User: A tryptophan on one of the target's helices meets both helices of my 64-residue minibinder. The target is a response regulatory domain-containing protein from Actinomycetota.

Target: MTTAAKPIIIVYSDDSSVRSAIVAALGKRVAADMPEHQIQEFATGPALRAFVDRKSASGALRADLFILDGEAVPEGGMGIARQLKDEVFNCPPVLLITGRREDAWLAAWSRAEASVIHPIDPFTLANTVADLLRTQTTASIR

Starting binder: SEMLRRTIKFLINLVFELKEITKQLERAGADPEVIRDTYNLAKRTAATVSRLEAELARIEAREQ

Computed backbone of the complex, before any changes:
Amino acid sequence: MTTAAKPIIIVYSDDSSVRSAIVAALGKRVAADMPEHQIQEFATGPALRAFVDRKSASGALRADLFILDGEAVPEGGMGIARQLKDEVFNCPPVLLITGRREDAWLAAWSRAEASVIHPIDPFTLANTVADLLRTQTTASIR
Amino acid sequence: SEMLRRTIKFLINLVFELKEITKQLERAGADPEVIRDTYNLAKRTAATVSRLEAELARIEAREQ
Repeated sequence: MTTAAKPIIIVYSDDSSVRSAIVAALGKRVAADMPEHQIQEFATGPALRAFVDRKSASGALRADLFILDGEAVPEGGMGIARQLKDEVFNCPPVLLITGRREDAWLAAWSRAEASVIHPIDPFTLANTVADLLRTQTTASIR
Repeated sequence: SEMLRRTIKFLINLVFELKEITKQLERAGADPEVIRDTYNLAKRTAATVSRLEAELARIEAREQ
């Protein structure tokens, strides 16, 4: 089986406690029927953009999901989500973590596929990630 | 269509800045009406961007 690479989940927040909470919530697998994933963490927008740009040089983006903290500083995840959706061909799913319920329209306008609200509920986050990864998979082999 | 594309990018950035300013005003305990008006401006700007993007797509389709 040559298509079963581990899902690569990108996690962005300037706050290391937020990144740690996300990593802990996801565990080794987001669900019993899902493969183990790999997590790559980024603390700044420039570092994340450099990673995304590098995939263009190699001919393949090695990311299956972006989890972006909408409350990150100085650069919030919602603006980054919009930029990714505008600039990356076939951009992987984006999950935003919003600061308040009232910002759901902005998360949607950023074209993220899903959002959850701070503080992170591990069950909600893991289920949302599992759903996004399932819809991302279009494997053509057995 | 170059100017329109550049204006759209500027307005997109403005939406996120207005959300940020709204958050700062809330933390500062500003006048609730000013807070509401600033946040509503972000919403109206986002709606306008979406409409401008639709117009740009129509213009570029005709330029094919």

How do they fit together?

Expert: Every structure and outcome here is computed, with nothing measured in an assay. That tryptophan is the target's Trp109, ringed by binder residues Ile12, Val15, Phe16, Ala46, Val49 and Ser50. Nearby, the binder's Tyr39 hydrogen-bonds to the target's Asp103, Trp105 and Glu102 backbone. Throughout, residues numbered 70 or higher are the target's, and the rest are the binder's.

User: What do Phe16Tyr and Ala42Phe do in the first trial?

Expert: Phe16 nestles among Met78, Gly79, Arg82, Leu106 and Trp109, while Ala42 grazes Trp105. Predicted binding is much weaker. Phe42 presses against Trp105 and Leu106, Tyr16 loses Arg82 and Leu106, and Ile12 loses its packing. The added bulk may pry the helices from the target.

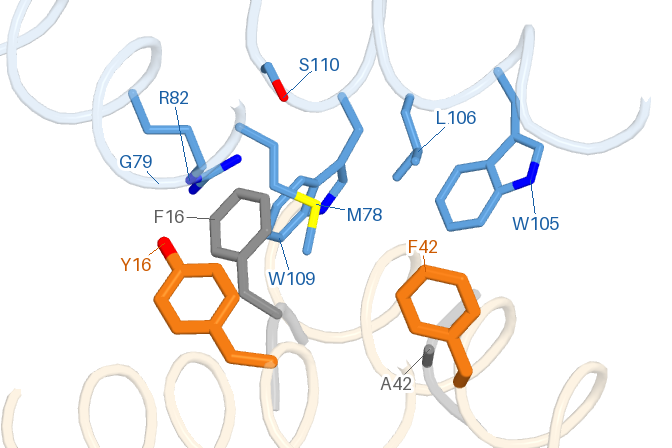
Phe16Tyr and Ala42Phe near Met78, Trp105 and Trp109, with old side chains gray, new ones orange and target residues blue. These views use one predicted model apiece and draw its polar contacts as dashes; the text counts only contacts that most of the models share.

User: What about Phe16Trp, Lys23Leu, Lys43Gln and Glu53Tyr?

Expert: Phe16 fills the pocket by Met78, Lys43 lies against Trp105, and Lys23 and Glu53 form salt bridges with Glu71 and Arg82, respectively. Predicted binding weakens sharply. The binder cannot be placed reliably, so no contacts explain why.

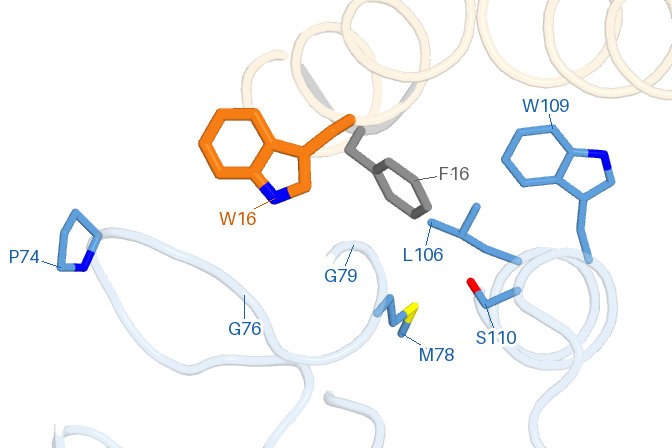
Phe16Trp near Met78, Leu106 and Trp109, overlaid on the earlier design's pose.

User: And Ala46Phe with Val49Tyr?

Expert: Both old residues touch Trp109 from the second helix, and Ala46 also meets Trp105. The pair gives far weaker predicted binding and no dependable pose. Two large rings may not fit so close to the tryptophans.

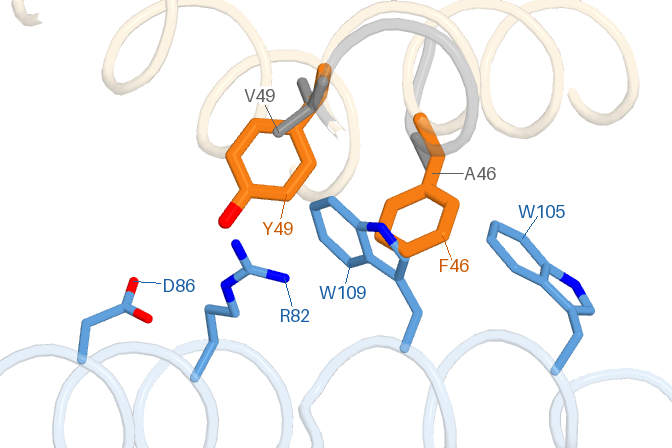
Ala46Phe and Val49Tyr beside Trp105 and Trp109, overlaid on the earlier design's pose.

User: How do Val15Leu, Thr22Gln, Lys23Arg and Glu53Gln fare?

Expert: Val15 touches Trp109, Thr22 brushes Arg100, and Lys23 and Glu53 pair with Glu71 and Arg82. Binding is predicted to be much weaker. Arg23 hydrogen-bonds to the backbone of Glu71 and Ala72, but both salt bridges go, as does one from Lys19 to Glu71. Lost charge pairing may contribute, along with Ile12 leaving Trp109.

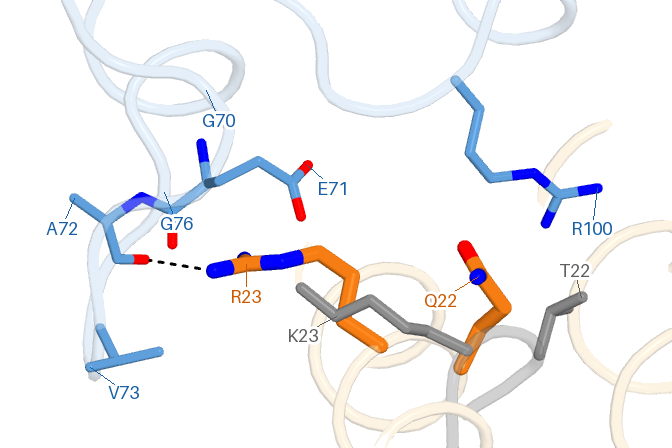
Lys23Arg and Thr22Gln near Glu71, Ala72 and Arg100.

User: What follows from Phe16Glu, Ala42Gly, Lys43Arg and Glu53Asp?

Expert: Phe16 occupies the pocket, Ala42 and Lys43 border Trp105, and Glu53 pairs with Arg82. Predicted binding is far weaker, and the binder's placement is uncertain. Burying a carboxylate among largely nonpolar groups is probably costly, though that edit is not isolated.

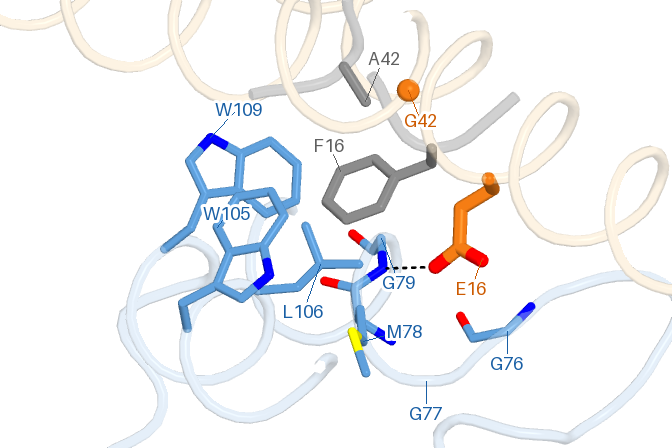
Phe16Glu and Ala42Gly near Met78, Trp105 and Leu106.

User: Suppose the edits are Val15Ala, Glu26Asp, Ser50Leu and Glu53Asp?

Expert: Val15 rests on Trp109 and Ser50 hydrogen-bonds to it, while Glu26 and Glu53 pair with Arg100 and Arg82. Much weaker binding is predicted. No trustworthy pose emerges, but leucine's side chain cannot hydrogen-bond, and the shorter acids might fall short of their arginines.

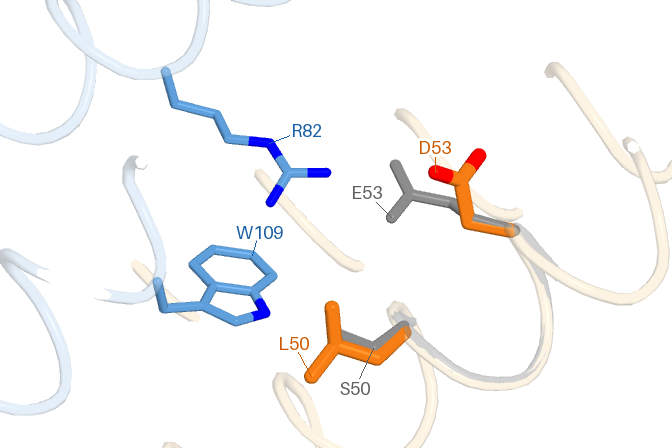
Glu53Asp and Ser50Leu by Arg82 and Trp109, overlaid on the earlier design's pose.

User: What of Phe16Leu, Glu26Phe, Ser50Glu and Glu53Gln?

Expert: These replace the pocket's ring, the serine bonded to Trp109, and the partners of Arg100 and Arg82. Predicted binding becomes far weaker. Without a reliable structure, a less well filled pocket and missing salt bridges are only plausible causes.

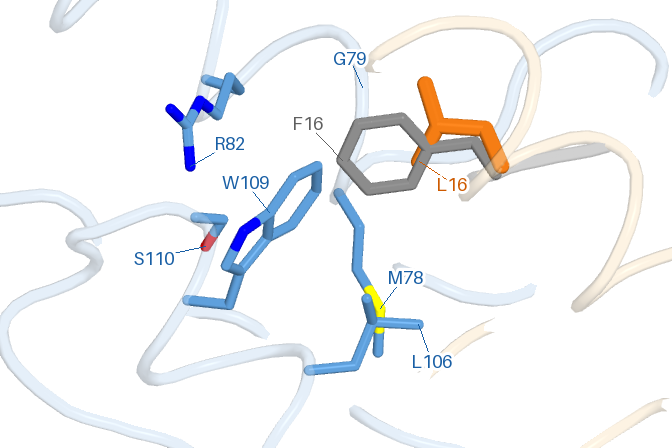
Phe16Leu among Met78, Arg82, Leu106 and Trp109.

User: And Ile12Gln, Lys23His, Val49Tyr and Ser50Gly?

Expert: Ile12 lies against Arg82 and Trp109, Lys23 pairs with Glu71, and Val49 and Ser50 contact Trp109. This set greatly weakens predicted binding. Gln12 and Tyr49 keep their packing partners and His23 meets Arg100, but positions 46 and 50 lose their hydrogen bonds to Trp109, and Glu53 parts from Arg82. The second helix probably sits less securely.

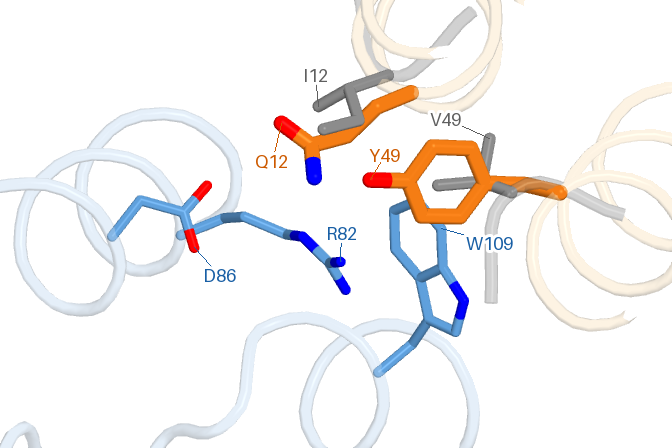
Ile12Gln and Val49Tyr near Arg82, Asp86 and Trp109.

User: How about Lys19Asn, Glu26Asp, Ala42Phe and Lys43Phe?

Expert: Lys19 pairs with Glu71 and touches Leu106, Glu26 pairs with Arg100, and the other two border Trp105. Predicted binding comes out much weaker. Both new rings reach Trp105, but those salt bridges and all of Tyr39's hydrogen bonds to the target vanish. The rings may be displacing Tyr39.

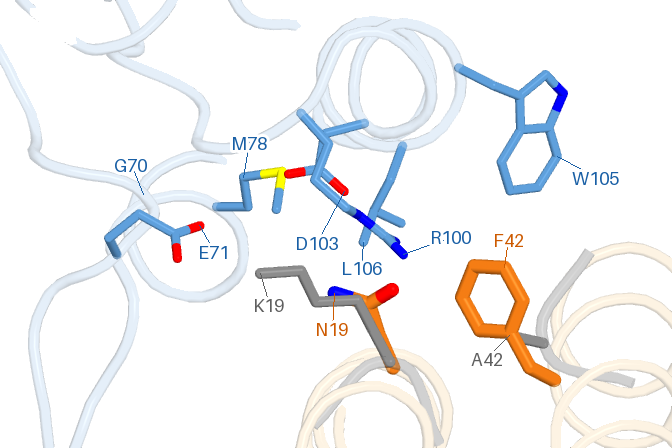
Lys19Asn and Ala42Phe near Glu71, Trp105 and Leu106.

User: What happens with Lys19Met and Ala46Phe?

Expert: Lys19 spans Glu71 and Leu106, and Ala46 tucks against both tryptophans. The prediction is far weaker binding. Met19 touches Trp105 and Leu106, and Phe46 still meets both tryptophans, but Ser50 loses its bond to Trp109 and Tyr39 its bond to Asp103. Crowding at position 46 would fit both trials containing Ala46Phe.

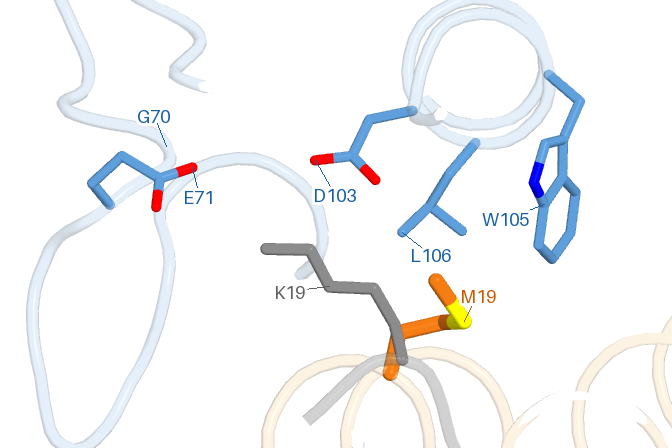
Lys19Met near Glu71, Trp105 and Leu106.

User: And Lys23Val with Val49Ile?

Expert: Lys23 bridges to Glu71, and Val49 leans on Trp109. Predicted binding is essentially unchanged, so the start remains the best design so far. Ile49 keeps the Trp109 contact, while Val23 has no lasting partner. That salt bridge seems dispensable, unless the isoleucine offsets its loss.

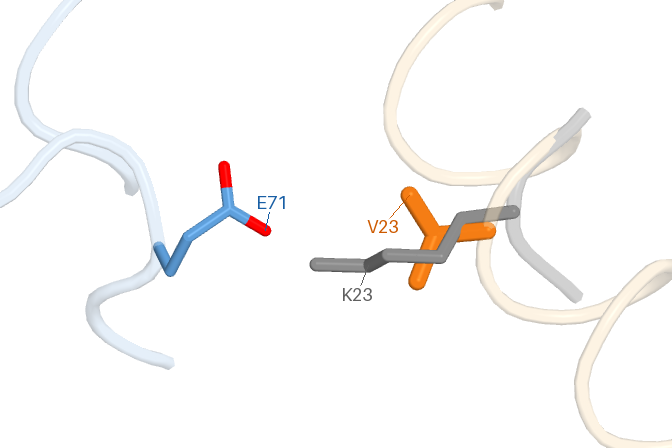
Lys23Val beside Glu71.

User: What does Phe16Tyr do alongside Ala42Lys?

Expert: Phe16 sits in its pocket, and Ala42 only skims Trp105. Predicted binding is weaker by a wide margin. Tyr16 gains a hydrogen bond to Ser110 but leaves Leu106, Lys42 lies on Trp105, and the binder shifts. As in the first trial, a larger residue at position 42 may spoil the fit.

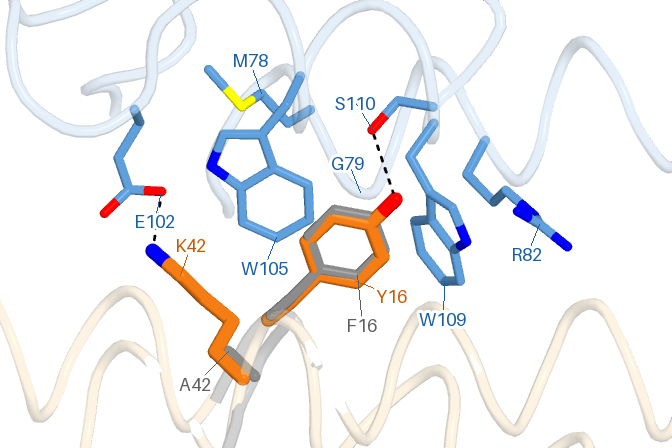
Phe16Tyr and Ala42Lys near Trp105, Trp109 and Ser110.

User: How do Ile12Leu, Ala46Leu, Ser50Thr and Glu53Tyr turn out?

Expert: The first three positions all contact Trp109, and Glu53 pairs with Arg82. Predicted binding weakens greatly, with no settled pose to inspect. Bulk at position 46 is again one suspect among several.

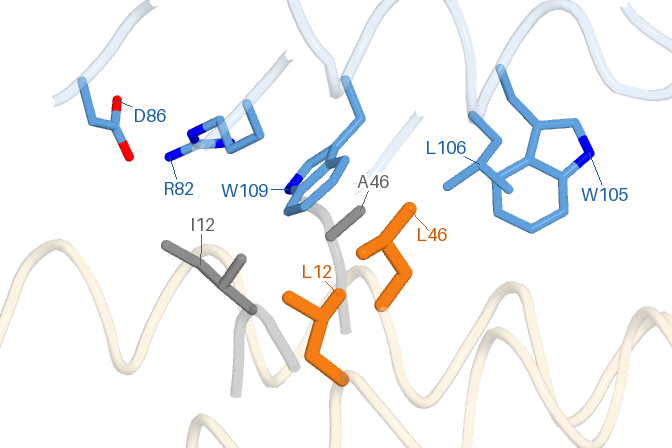
Ala46Leu and Ile12Leu near Arg82, Trp105 and Trp109.

User: What about Arg27Lys and Ser50Asp?

Expert: Arg27 has no lasting contact with the target, and Ser50 hydrogen-bonds to Trp109. Predicted binding is stronger, and both edits carry forward in the best design so far. Asp50 keeps that bond, Lys27 stays clear of the target, and Phe16 gains contact with Ser110, though Ala46's backbone bond to Trp109 drops out. Aspartate may be a better acceptor for the indole NH, but neither edit is tested alone.

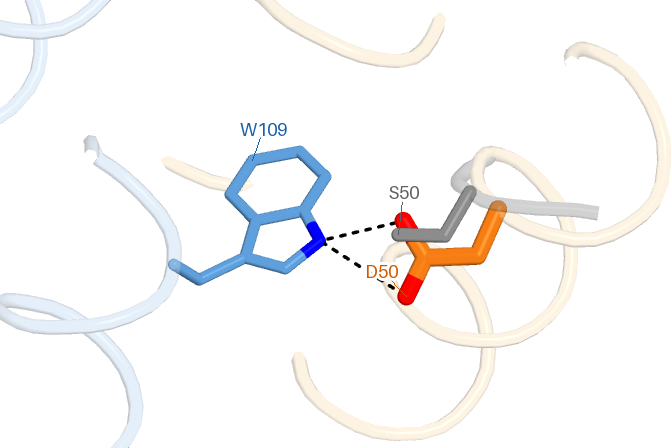
Ser50Asp beside Trp109.

User: On that design, what do Phe16Tyr, Lys19Phe, Gln24Glu and Ala28Glu do?

Expert: Phe16 fills the pocket, Lys19 contacts Glu71 and Leu106, and the other two have no regular target partner. Stronger binding is predicted, so all four join the best design so far. Tyr16 keeps the pocket packing, including Leu106, and hydrogen-bonds to Ser110. Phe19 gives up the salt bridge and lies against Met78, Asp103 and Leu106. Broader nonpolar packing and a satisfied hydroxyl probably help. Both earlier Phe16Tyr trials also enlarged Ala42, which suggests that the tyrosine's value depends on the accompanying edits.

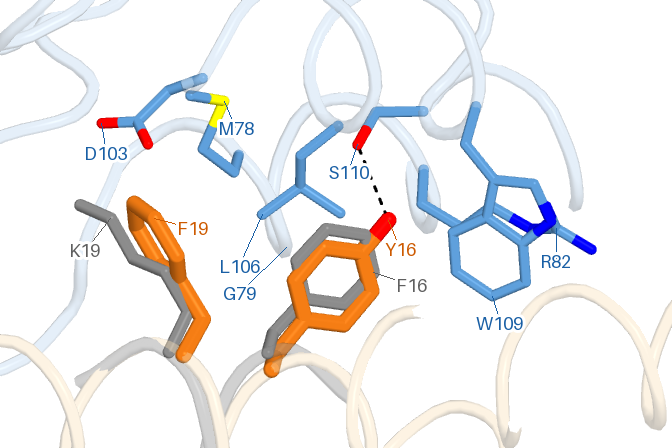
Phe16Tyr and Lys19Phe among Met78, Asp103, Leu106 and Ser110.

User: And then Tyr16Phe, Phe19Leu, Glu20Trp and Ala46Val?

Expert: Tyr16 and Phe19 make the contacts just described, Glu20 grazes Gly76, and Ala46 meets both tryptophans, its backbone bond restored. Against the best design so far, predicted binding is much weaker. The Ser110 bond disappears, Leu19 reaches only Leu106, Trp20 merely brushes Val73, and Val46 lacks the backbone bond. These losses likely add up.

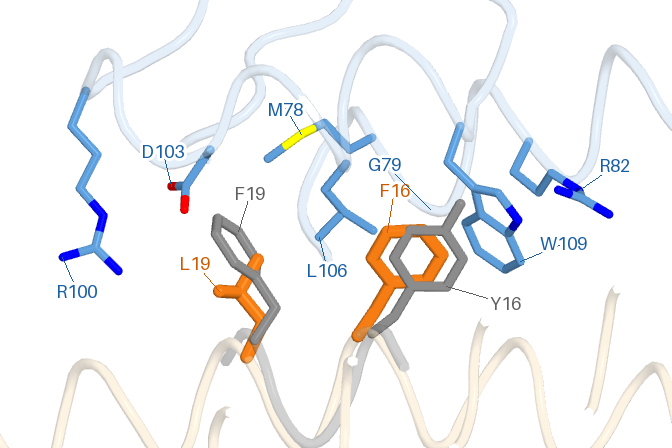
Tyr16Phe and Phe19Leu near Met78, Asp103 and Leu106.

User: What comes of Ile12Met, Val15Leu, Thr22Val and Glu53Gln?

Expert: Ile12 and Val15 flank Trp109, Thr22 has no stable partner, and Glu53 now pairs with both Arg82 and Arg111. Predicted binding turns far weaker. The pose is unreliable, so lost charge pairing and an altered fit around Trp109 remain guesses.

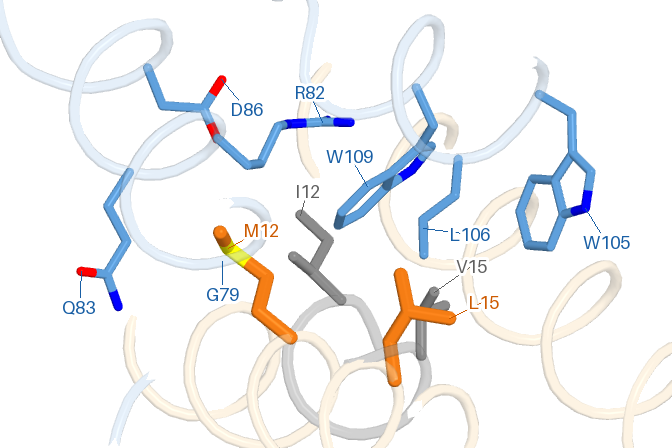
Ile12Met and Val15Leu near Arg82, Trp105 and Trp109.

User: Which design is best overall?

Expert: It carries Phe16Tyr, Lys19Phe, Gln24Glu, Arg27Lys, Ala28Glu and Ser50Asp. Its predicted binding is much stronger than the starting binder's, and its interface is modelled with confidence.

Final binder: SEMLRRTIKFLINLVYELFEITKELEKEGADPEVIRDTYNLAKRTAATVDRLEAELARIEAREQ

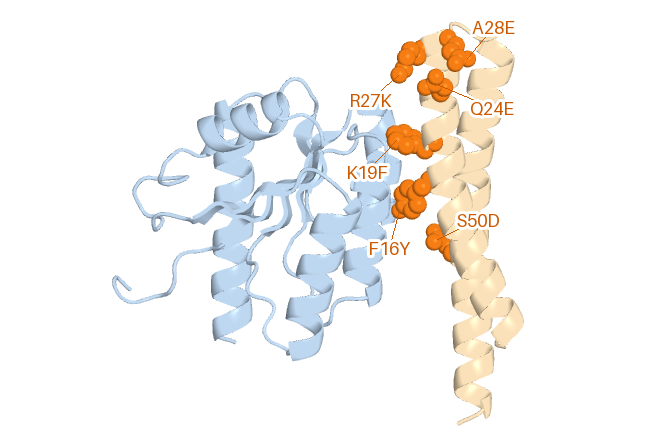
The whole final complex, with the target pale blue, the binder pale orange and side chains that differ from the start as orange spheres.

User: So what does this target want from a binder?

Expert: The predictions favor aromatic rings on the binder's first helix: Tyr16 in the pocket, bonded to the target's Ser110, and Phe19 over Met78 and Leu106. Around the target's Trp109 they favor aliphatic side chains at binder positions 12, 15 and 49, a small alanine at 46, and a hydrogen-bond acceptor such as aspartate at 50. The best design also keeps Tyr39 bonded to Glu102, Asp103 and Trp105, with Glu26 facing Arg100 and Glu53 facing Arg82 and Arg111. Salt bridges to the target's Glu71 look more negotiable.

The predictions argue against enlarging Ala42 or Ala46, removing the ring at position 16, or replacing Glu26 or Glu53. Every trial that does so has much weaker predicted binding, although the edits always come in groups, so each position's share is an inference.